# Substitutions in a minibinder against CheD

The target is the probable chemoreceptor glutamine deamidase CheD from Desulfohalobium retbaense: MSVKVLGVGDMAVSRCPSDVLATYALGSCVGVALVDSYRCMAGLAHVALPDSRINPQKGQEQPGYFADTALEALLKEMAPADARLHPATYDVYLVGGADLRLPNDVFQIGRANLNRLDELFKYYGVRVAARDVGGTRSRTLKLFVGTGTLHLSTPGLPVRALQ

The starting minibinder has 77 residues: MSKKFKDKNKKKEIDEQLDALEKKLKKLKKKKGKKDEKFFKVLELYITASDLAYDAEDYPEYYERGLKILKEALKLV

Predicted starting complex, target first:
């Protein structure tokens, strides 16, 4: 078993059934997971901000950092070898987007990330299978490539599955 | 408060430094605009630091990393 740990703005795609894609401390950031169970393939991005237009060079250098560049890069990398990308064949999972600073959340980064991702999902026509988003708690996410399953944890709570 | 922070002095320190940084970030955004490179660099540090510092209850190394990043961000503004 190989655990690939993704930091802020990182992304990875794996076809290896023994791989686990993990990301920690999802506060205002959002873990965006795409799963293609038919091909045993999965991708994960740790998204920090909604819109690459604020810093286009950062989006080019680290596509996972912004919602728009992360989703585009995941879909491109997961595209079938014999056909253009068909987004409707992927299940999408969202984790994070919390507001850790309530009642004093002056930037609302978690909300902005979630809103932008919803717009992008409509644009690309992808199906969101499940969400664990918002609130005031951070999450850790582990994506098991072989089973296409996601495990969540929050400090002080037991590990749970996202379905 | 949940199990998030067991040490009230640590939580108070984090909240105070986040409050200070948030105020300075708002001023920097107003003066320079949201596309300014310095504003973006400090915003980037703020996101990383706030997420780490508030998840520190079960991960003490996250507290130290987050606090260090907060202090560096405050020096830039």
């Amino acid at each position: 078993m190989s655990v690939k740990v993704l930091g802020v703005g990182d992304m990875a795609v794996s076809r290896c059934p023994s791989d686990v894609l993990a990301t920690y401390a999802l506060g205002s950031c959002v873990g965006v997971a795409l799963v293609d169970s038919y091909r045993c393939m999965a991708g994960l991005a740790h998204v920090a901000l909604p819109d690459s237009r604020i810093n286009p060079q950062k989006g080019q250098e680290q596509p996972g950092y912004f919602a728009d560049t992360a989703l585009e890069a995941l879909l491109k990398e997961m595209a079938p070898a014999d056909a253009r990308l068909h987004p409707a064949t992927y299940d999408v999972y969202l984790v994070g987007g919390a507001d850790l600073r309530l009642p004093n959340d002056v930037f609302q980064i978690g909300r902005a990330n979630l809103n932008r991702l919803d717009e992008l999902f409509k644009y690309y026509g992808v199906r969101v299978a499940a969400r664990d988003v918002g609130g005031t708690r951070s999450r850790t996410l582990k994506l098991f490539v072989g089973t296409g399953t996601l495990h969540l944890s929050t400090p002080g709570l037991p590990v749970r599955a996202l379905q | 408060m949940s199990k998030k922070f067991k040490d009230k002095n640590k939580k108070k320190e984090i909240d105070e430094q986040l409050d200070a940084l948030e105020k300075k970030l708002k001023k920097l955004k107003k003066k320079k605009g949201k596309k300014d490179e310095k504003f973006f660099k400090v915003l980037e540090l703020y996101i990383t630091a706030s997420d780490l510092a508030y998840d520190a209850e079960d991960y003490p190394e996250y507290y130290e990393r987050g606090l260090k990043i907060l202090k560096e961000a405050l020096k830039l503004v």

The site is mostly loops. Binder helix 1 meets target Arg101, Val106 and Phe107, while helix 2 runs from target Leu49 and Tyr65 past Gly27 to Ser138. All structures and binding effects here are computed, not measured. Each mutant is built on, and compared with, the working design, the best so far.

## Along the helices

In K26D+K34E+E37K+D51N, the lysines and glutamate being replaced only graze the target, while Asp51 hydrogen-bonds to the target Ser28 backbone. The mutant ranks better and becomes the working design. Asn51 bonds to the backbone of target Gly27, Ser28 and Cys29, Asp26 meets target Val106, and Glu34 meets target Ile54. An amide, able to donate and accept hydrogen bonds, plausibly suits exposed backbone, though its contribution is not isolated.

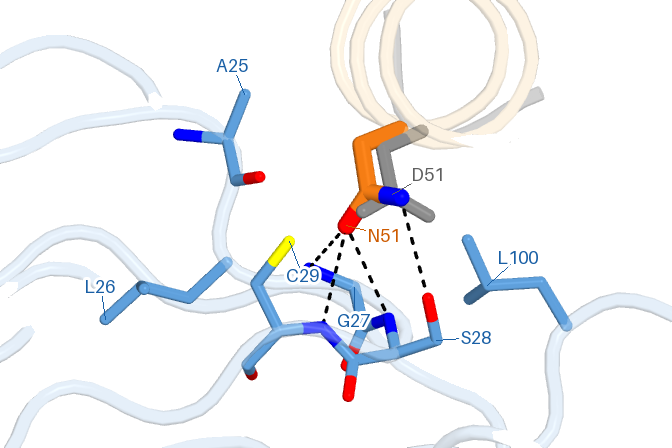
D51N beside target Gly27, Ser28 and Cys29, with the old side chain gray, the new one orange and target residues blue. In every panel, a dashed line is a polar contact in that particular model; only those that persist from model to model count as bonds in the text.

D15E+E44K+I47A+Y54I alters salt bridges to target Arg101 and Lys58, Ile47's packing against target Leu49, and Tyr54's contacts with target Leu100 and Arg101. It ranks far worse, with no reliable placement. Charge repulsion at 44 and lost bulk at 47 are possible causes.

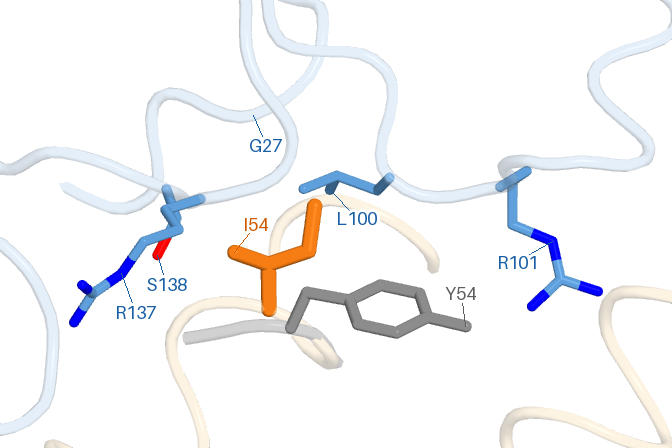
Y54I, overlaid on the earlier design's pose, near target Leu100 and Arg101.

L18K+D19E+F40L+Y54F changes three neighbors of target Arg101, plus Phe40, which nestles among target Leu49, Tyr65 and Phe66. The combination is predicted to be very harmful, and docking is uncertain. A smaller residue 40, or a lysine facing arginine, could be responsible.

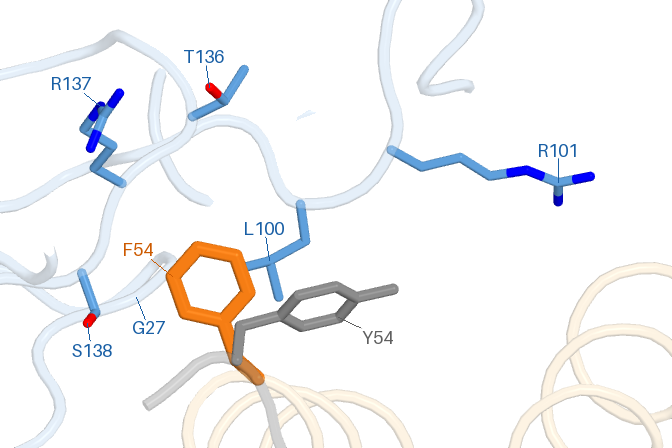
Y54F near target Leu100 and Arg101.

With D15E+E22D+L43Q+I47L, two acids paired with target Arg101 change length, and Leu43 and Ile47, both against target Leu49, are replaced. This ranks much worse and yields no trustworthy pose. Polar Gln43 may suit that greasy surface poorly.

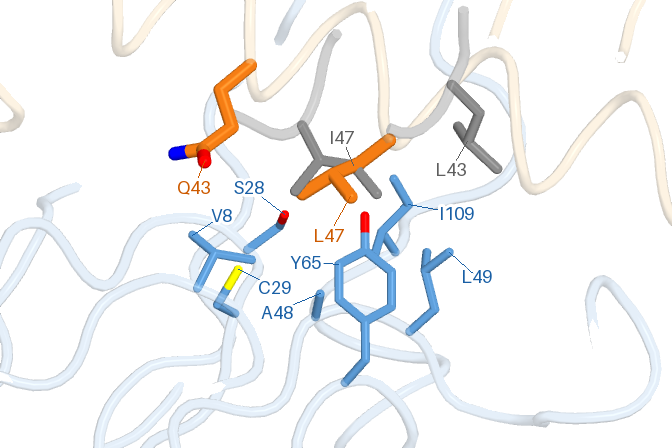
I47L and L43Q around target Leu49 and Ile109.

E22Q+L43F+I47Y+S50V revisits Glu22, Leu43 and Ile47, adding Ser50, which brushes target Leu100. It ranks far worse. The rings reach target Ile109 and Val50 meets target Leu100 and Leu102, but helix 1 loses its Arg101 contacts. Perhaps the added bulk disturbs the fit.

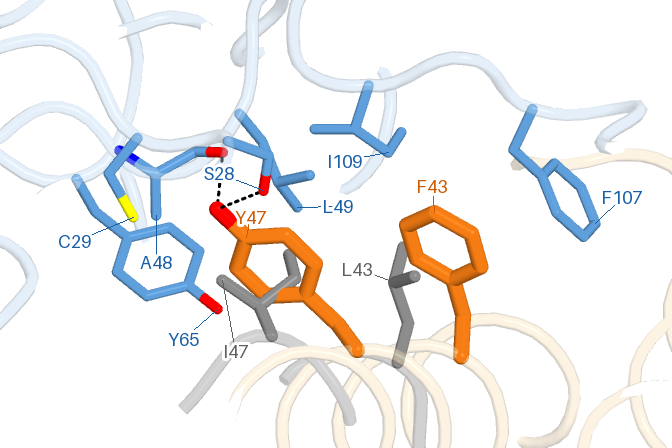
I47Y and L43F near target Leu49, Phe107 and Ile109.

## Around target residues 100–107

E22Q+E34F+K35D+Y54S replaces two partners of target Arg101 and two loop residues resting on target Ile54. The set is predicted to be harmful. Gln22 bonds to the backbone of target Asn104 and Val106, and Ser54 still touches target Leu100. Both loop residues let go, which may contribute.

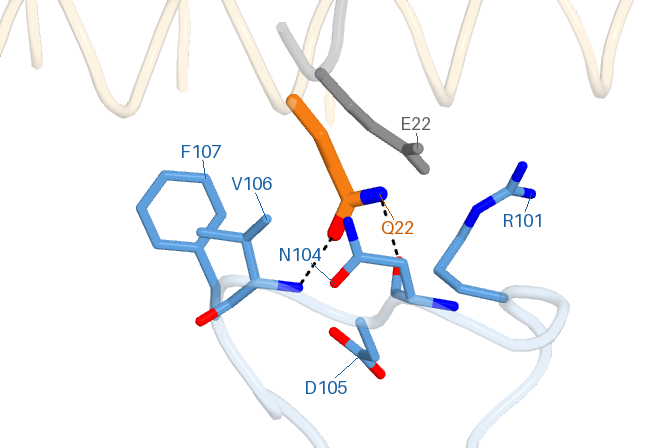
E22Q beside target Arg101, Asn104 and Val106.

E22W+E34M+Y59F takes the same Glu22 and Glu34, plus Tyr59, which skims target Tyr24. The result ranks far worse. Trp22 spreads over target Arg101 and residues 104–107, while binder Asp15 loses its salt bridge and Tyr46 leaves target Phe107. The large ring may displace useful contacts.

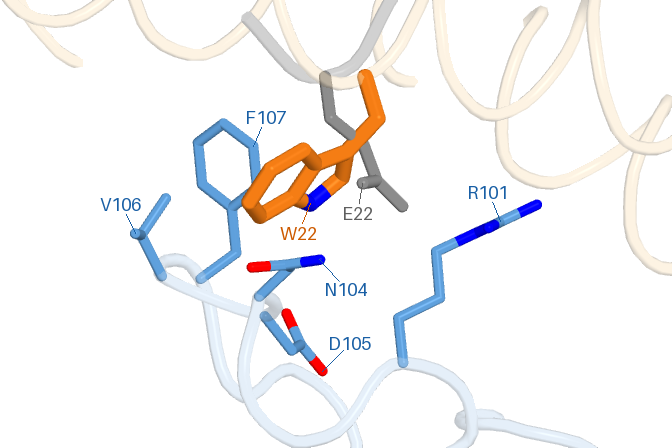
E22W beside target Arg101 and residues 104–107.

D26P changes a single helix 1 residue lying against target Val106. It ranks worse. Pro26 touches target Val106 and Phe107, but binder Glu22 and Tyr46 lose Phe107. Proline lacks a backbone NH and probably strains the helix.

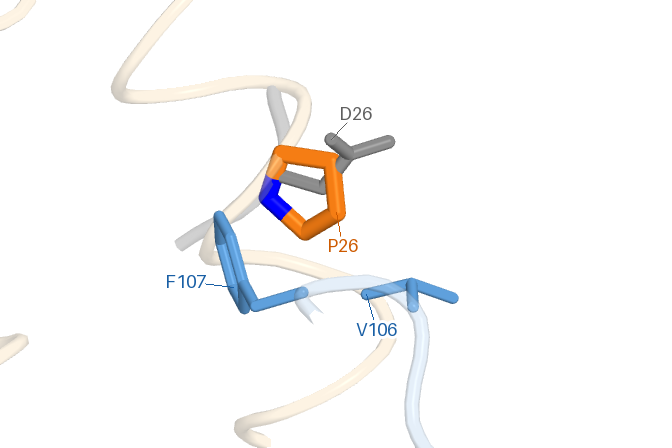
D26P next to target Val106 and Phe107.

In K37Y+L52M+Y54F, Lys37 has no lasting partner, Leu52 grazes target Ala25, and Tyr54 hydrogen-bonds to target Arg101. The mutant is predicted to be harmless but no improvement, so it is not kept. Only Phe54 engages, among target Gly27, Ala98, Leu100 and residues 136–138, suggesting the hydroxyl is dispensable.

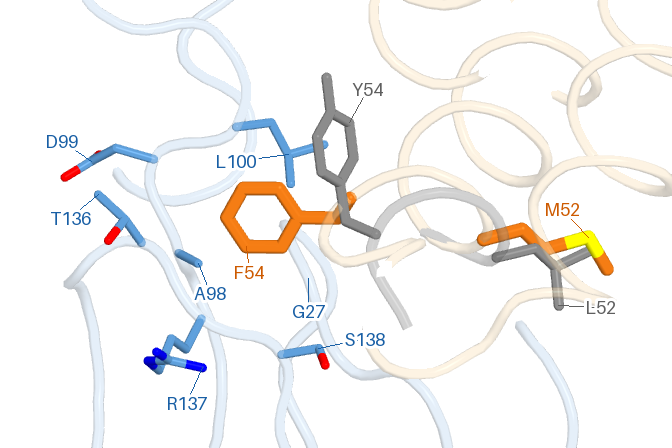
Y54F and L52M near target Gly27, Leu100 and Ser138.

## The face of helix 2

F40D removes the ring surrounded by target Leu49, Ile54, Asn55, Lys58, Tyr65 and Phe66. It ranks far worse, with no dependable pose. A small charged group presumably cannot replace that largely hydrophobic packing.

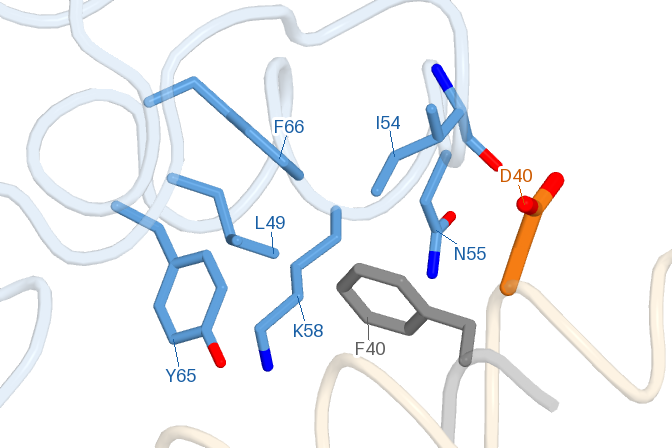
F40D amid target Leu49, Ile54, Tyr65 and Phe66.

Y54I alone replaces the tyrosine against target Leu100 and Arg101. It is predicted to be helpful and joins the working design. Binder Ile54 fits among target Gly27, Leu100, Arg137 and Ser138, while binder residues 15, 18 and 19 trade Arg101 for target Leu102 and Pro103. A compact hydrophobe seems to suit this hollow, so the earlier poor result with Y54I likely came from the accompanying substitutions.

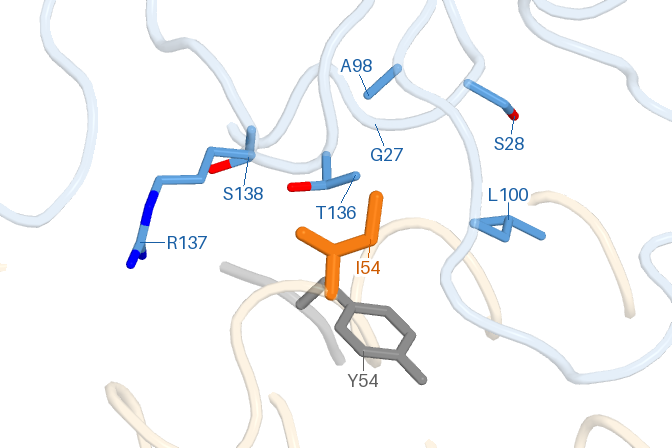
Y54I among target Gly27, Leu100, Arg137 and Ser138.

L43V+N51V+D55E alters Leu43 on target Leu49, Asn51 bonded to target Gly27 and Ser28, and Asp55 bonded to target Ser138. This is predicted to be very harmful. The binder shifts, bringing Val51 and Glu55 onto target Val8. The lost hydrogen bonds may have held it in register.

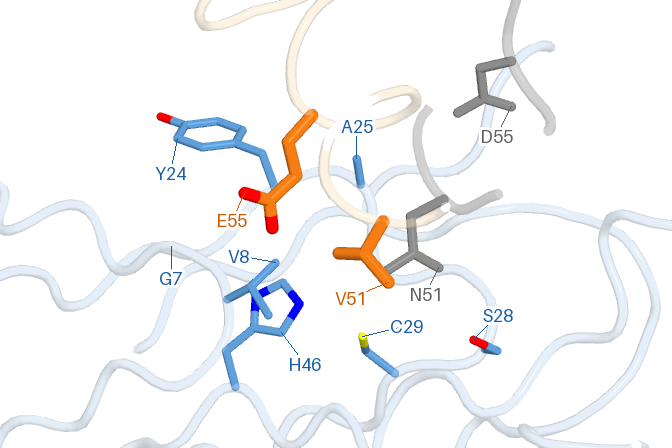
N51V and D55E near target Val8, Ser28 and Cys29.

## Target Asp105 and the interface edges

By now Glu22 bonds to the target backbone but sits near the like-charged target Asp105. E22L+E34L+I47N+Y59L replaces it, along with Glu34 on target Ile54, Ile47 on target Leu49 and Ile109, and Tyr59, which grazes target Pro155. The ranking is about level, and the working design stays. Leu22 lies against target Leu102 and Phe107, and Asn47 bonds to target Ser28 and Ala48. These gains may offset packing lost elsewhere.

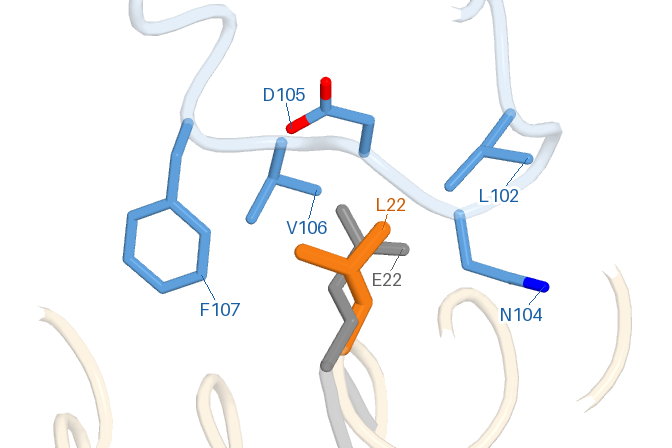
E22L beside target Leu102, Asp105 and Phe107.

E22D+E34F+F39L+L43I changes Glu22 and Glu34 again, with Phe39 on target Phe107 and Leu43 on target Leu49. It ranks much worse. Asp22 remains near target Asp105, Leu39 disengages and Ile43 hardly reaches Leu49. Thinner hydrophobic packing is a likely cost.

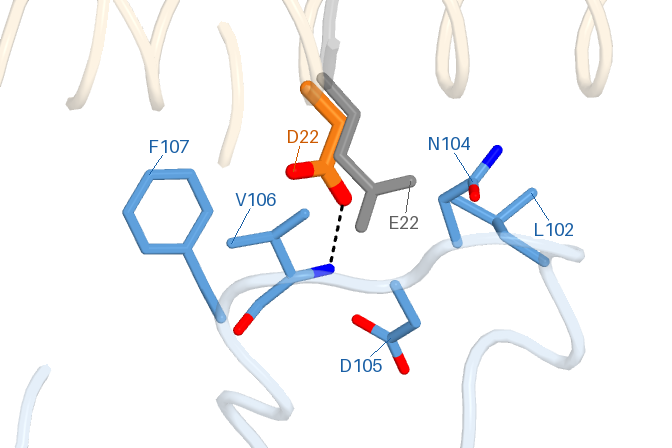
E22D near target Asp105, Val106 and Phe107.

E22S+K35T+E57Q covers Glu22, Lys35 on target Ile54, and Glu57, which has no stable partner. The mutant ranks better and is carried forward. Ser22 bonds to the backbone of target Asn104 and Val106, Thr35 keeps the loop contact, and Gln57 bonds to the target Thr136 backbone. Binder Asp19 and Lys23 also reach Asn104. Charge relief and new hydrogen bonds could both help, but no substitution can be credited alone.

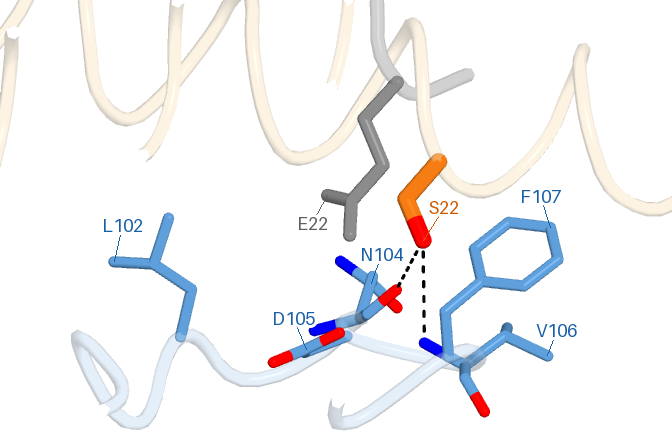
E22S beside target Asn104, Asp105 and Val106.

L18F+E34Q+D55N+D58K changes Leu18 on target Leu102, Glu34 on target Ile54, Asp55 bonded to target Ser138, and Asp58 paired with target Arg137. It ranks worse. Phe18 adds target Leu100 and Asn55 adds target Ala25, but binder Lys58 forfeits the salt bridge, which may outweigh those gains.

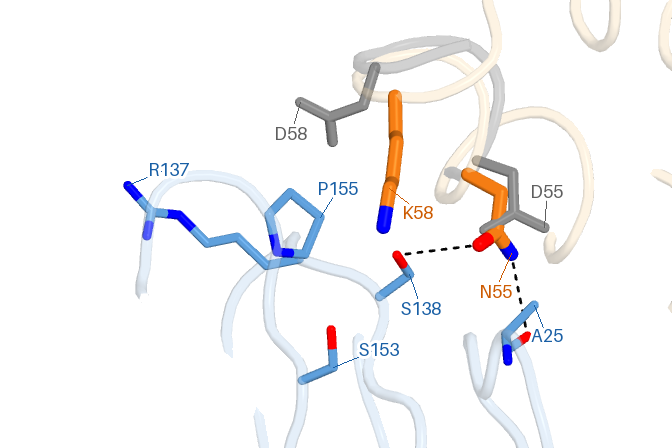
D55N and D58K near target Ala25, Arg137, Ser138 and Pro155.

## What the target wants

The best design carries E22S+K26D+K34E+K35T+E37K+D51N+Y54I+E57Q and ranks far better than the start, with a confidently predicted interface: MSKKFKDKNKKKEIDEQLDALSKKLDKLKKKKGETDKKFFKVLELYITASNLAIDAQDYPEYYERGLKILKEALKLV

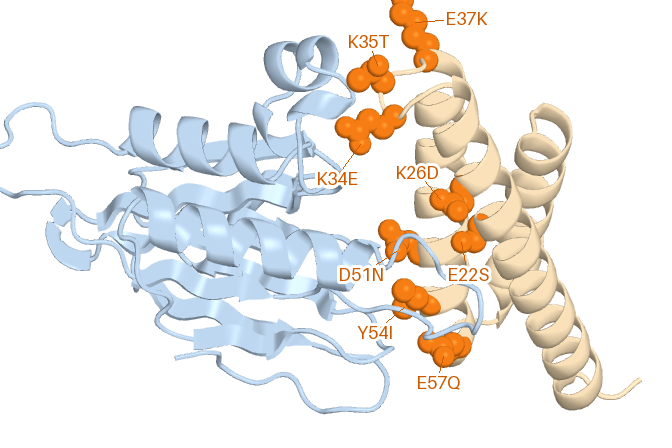
The final complex, target pale blue and binder pale orange, with side chains that differ from the start as orange spheres.

The predictions most clearly favor phenylalanine at binder position 40, against target Leu49, Tyr65 and Phe66, and a compact hydrophobe such as isoleucine at 54, beside target Leu100. Evidence from combined substitutions supports Phe39 and Leu43 for packing, Asn51 for the target Gly27–Ser28 loop, and small, neutral Ser22 near target Asp105. It also supports Asp55 and Gln57 as hydrogen-bond partners, and acids at 44 and 58 facing target Lys58 and Arg137.

The predictions argue against aspartate at 40 and proline at 26. More tentatively, avoid reversing those salt bridges or adding bulk just to gain contacts, since several mutants make new contacts and still rank worse.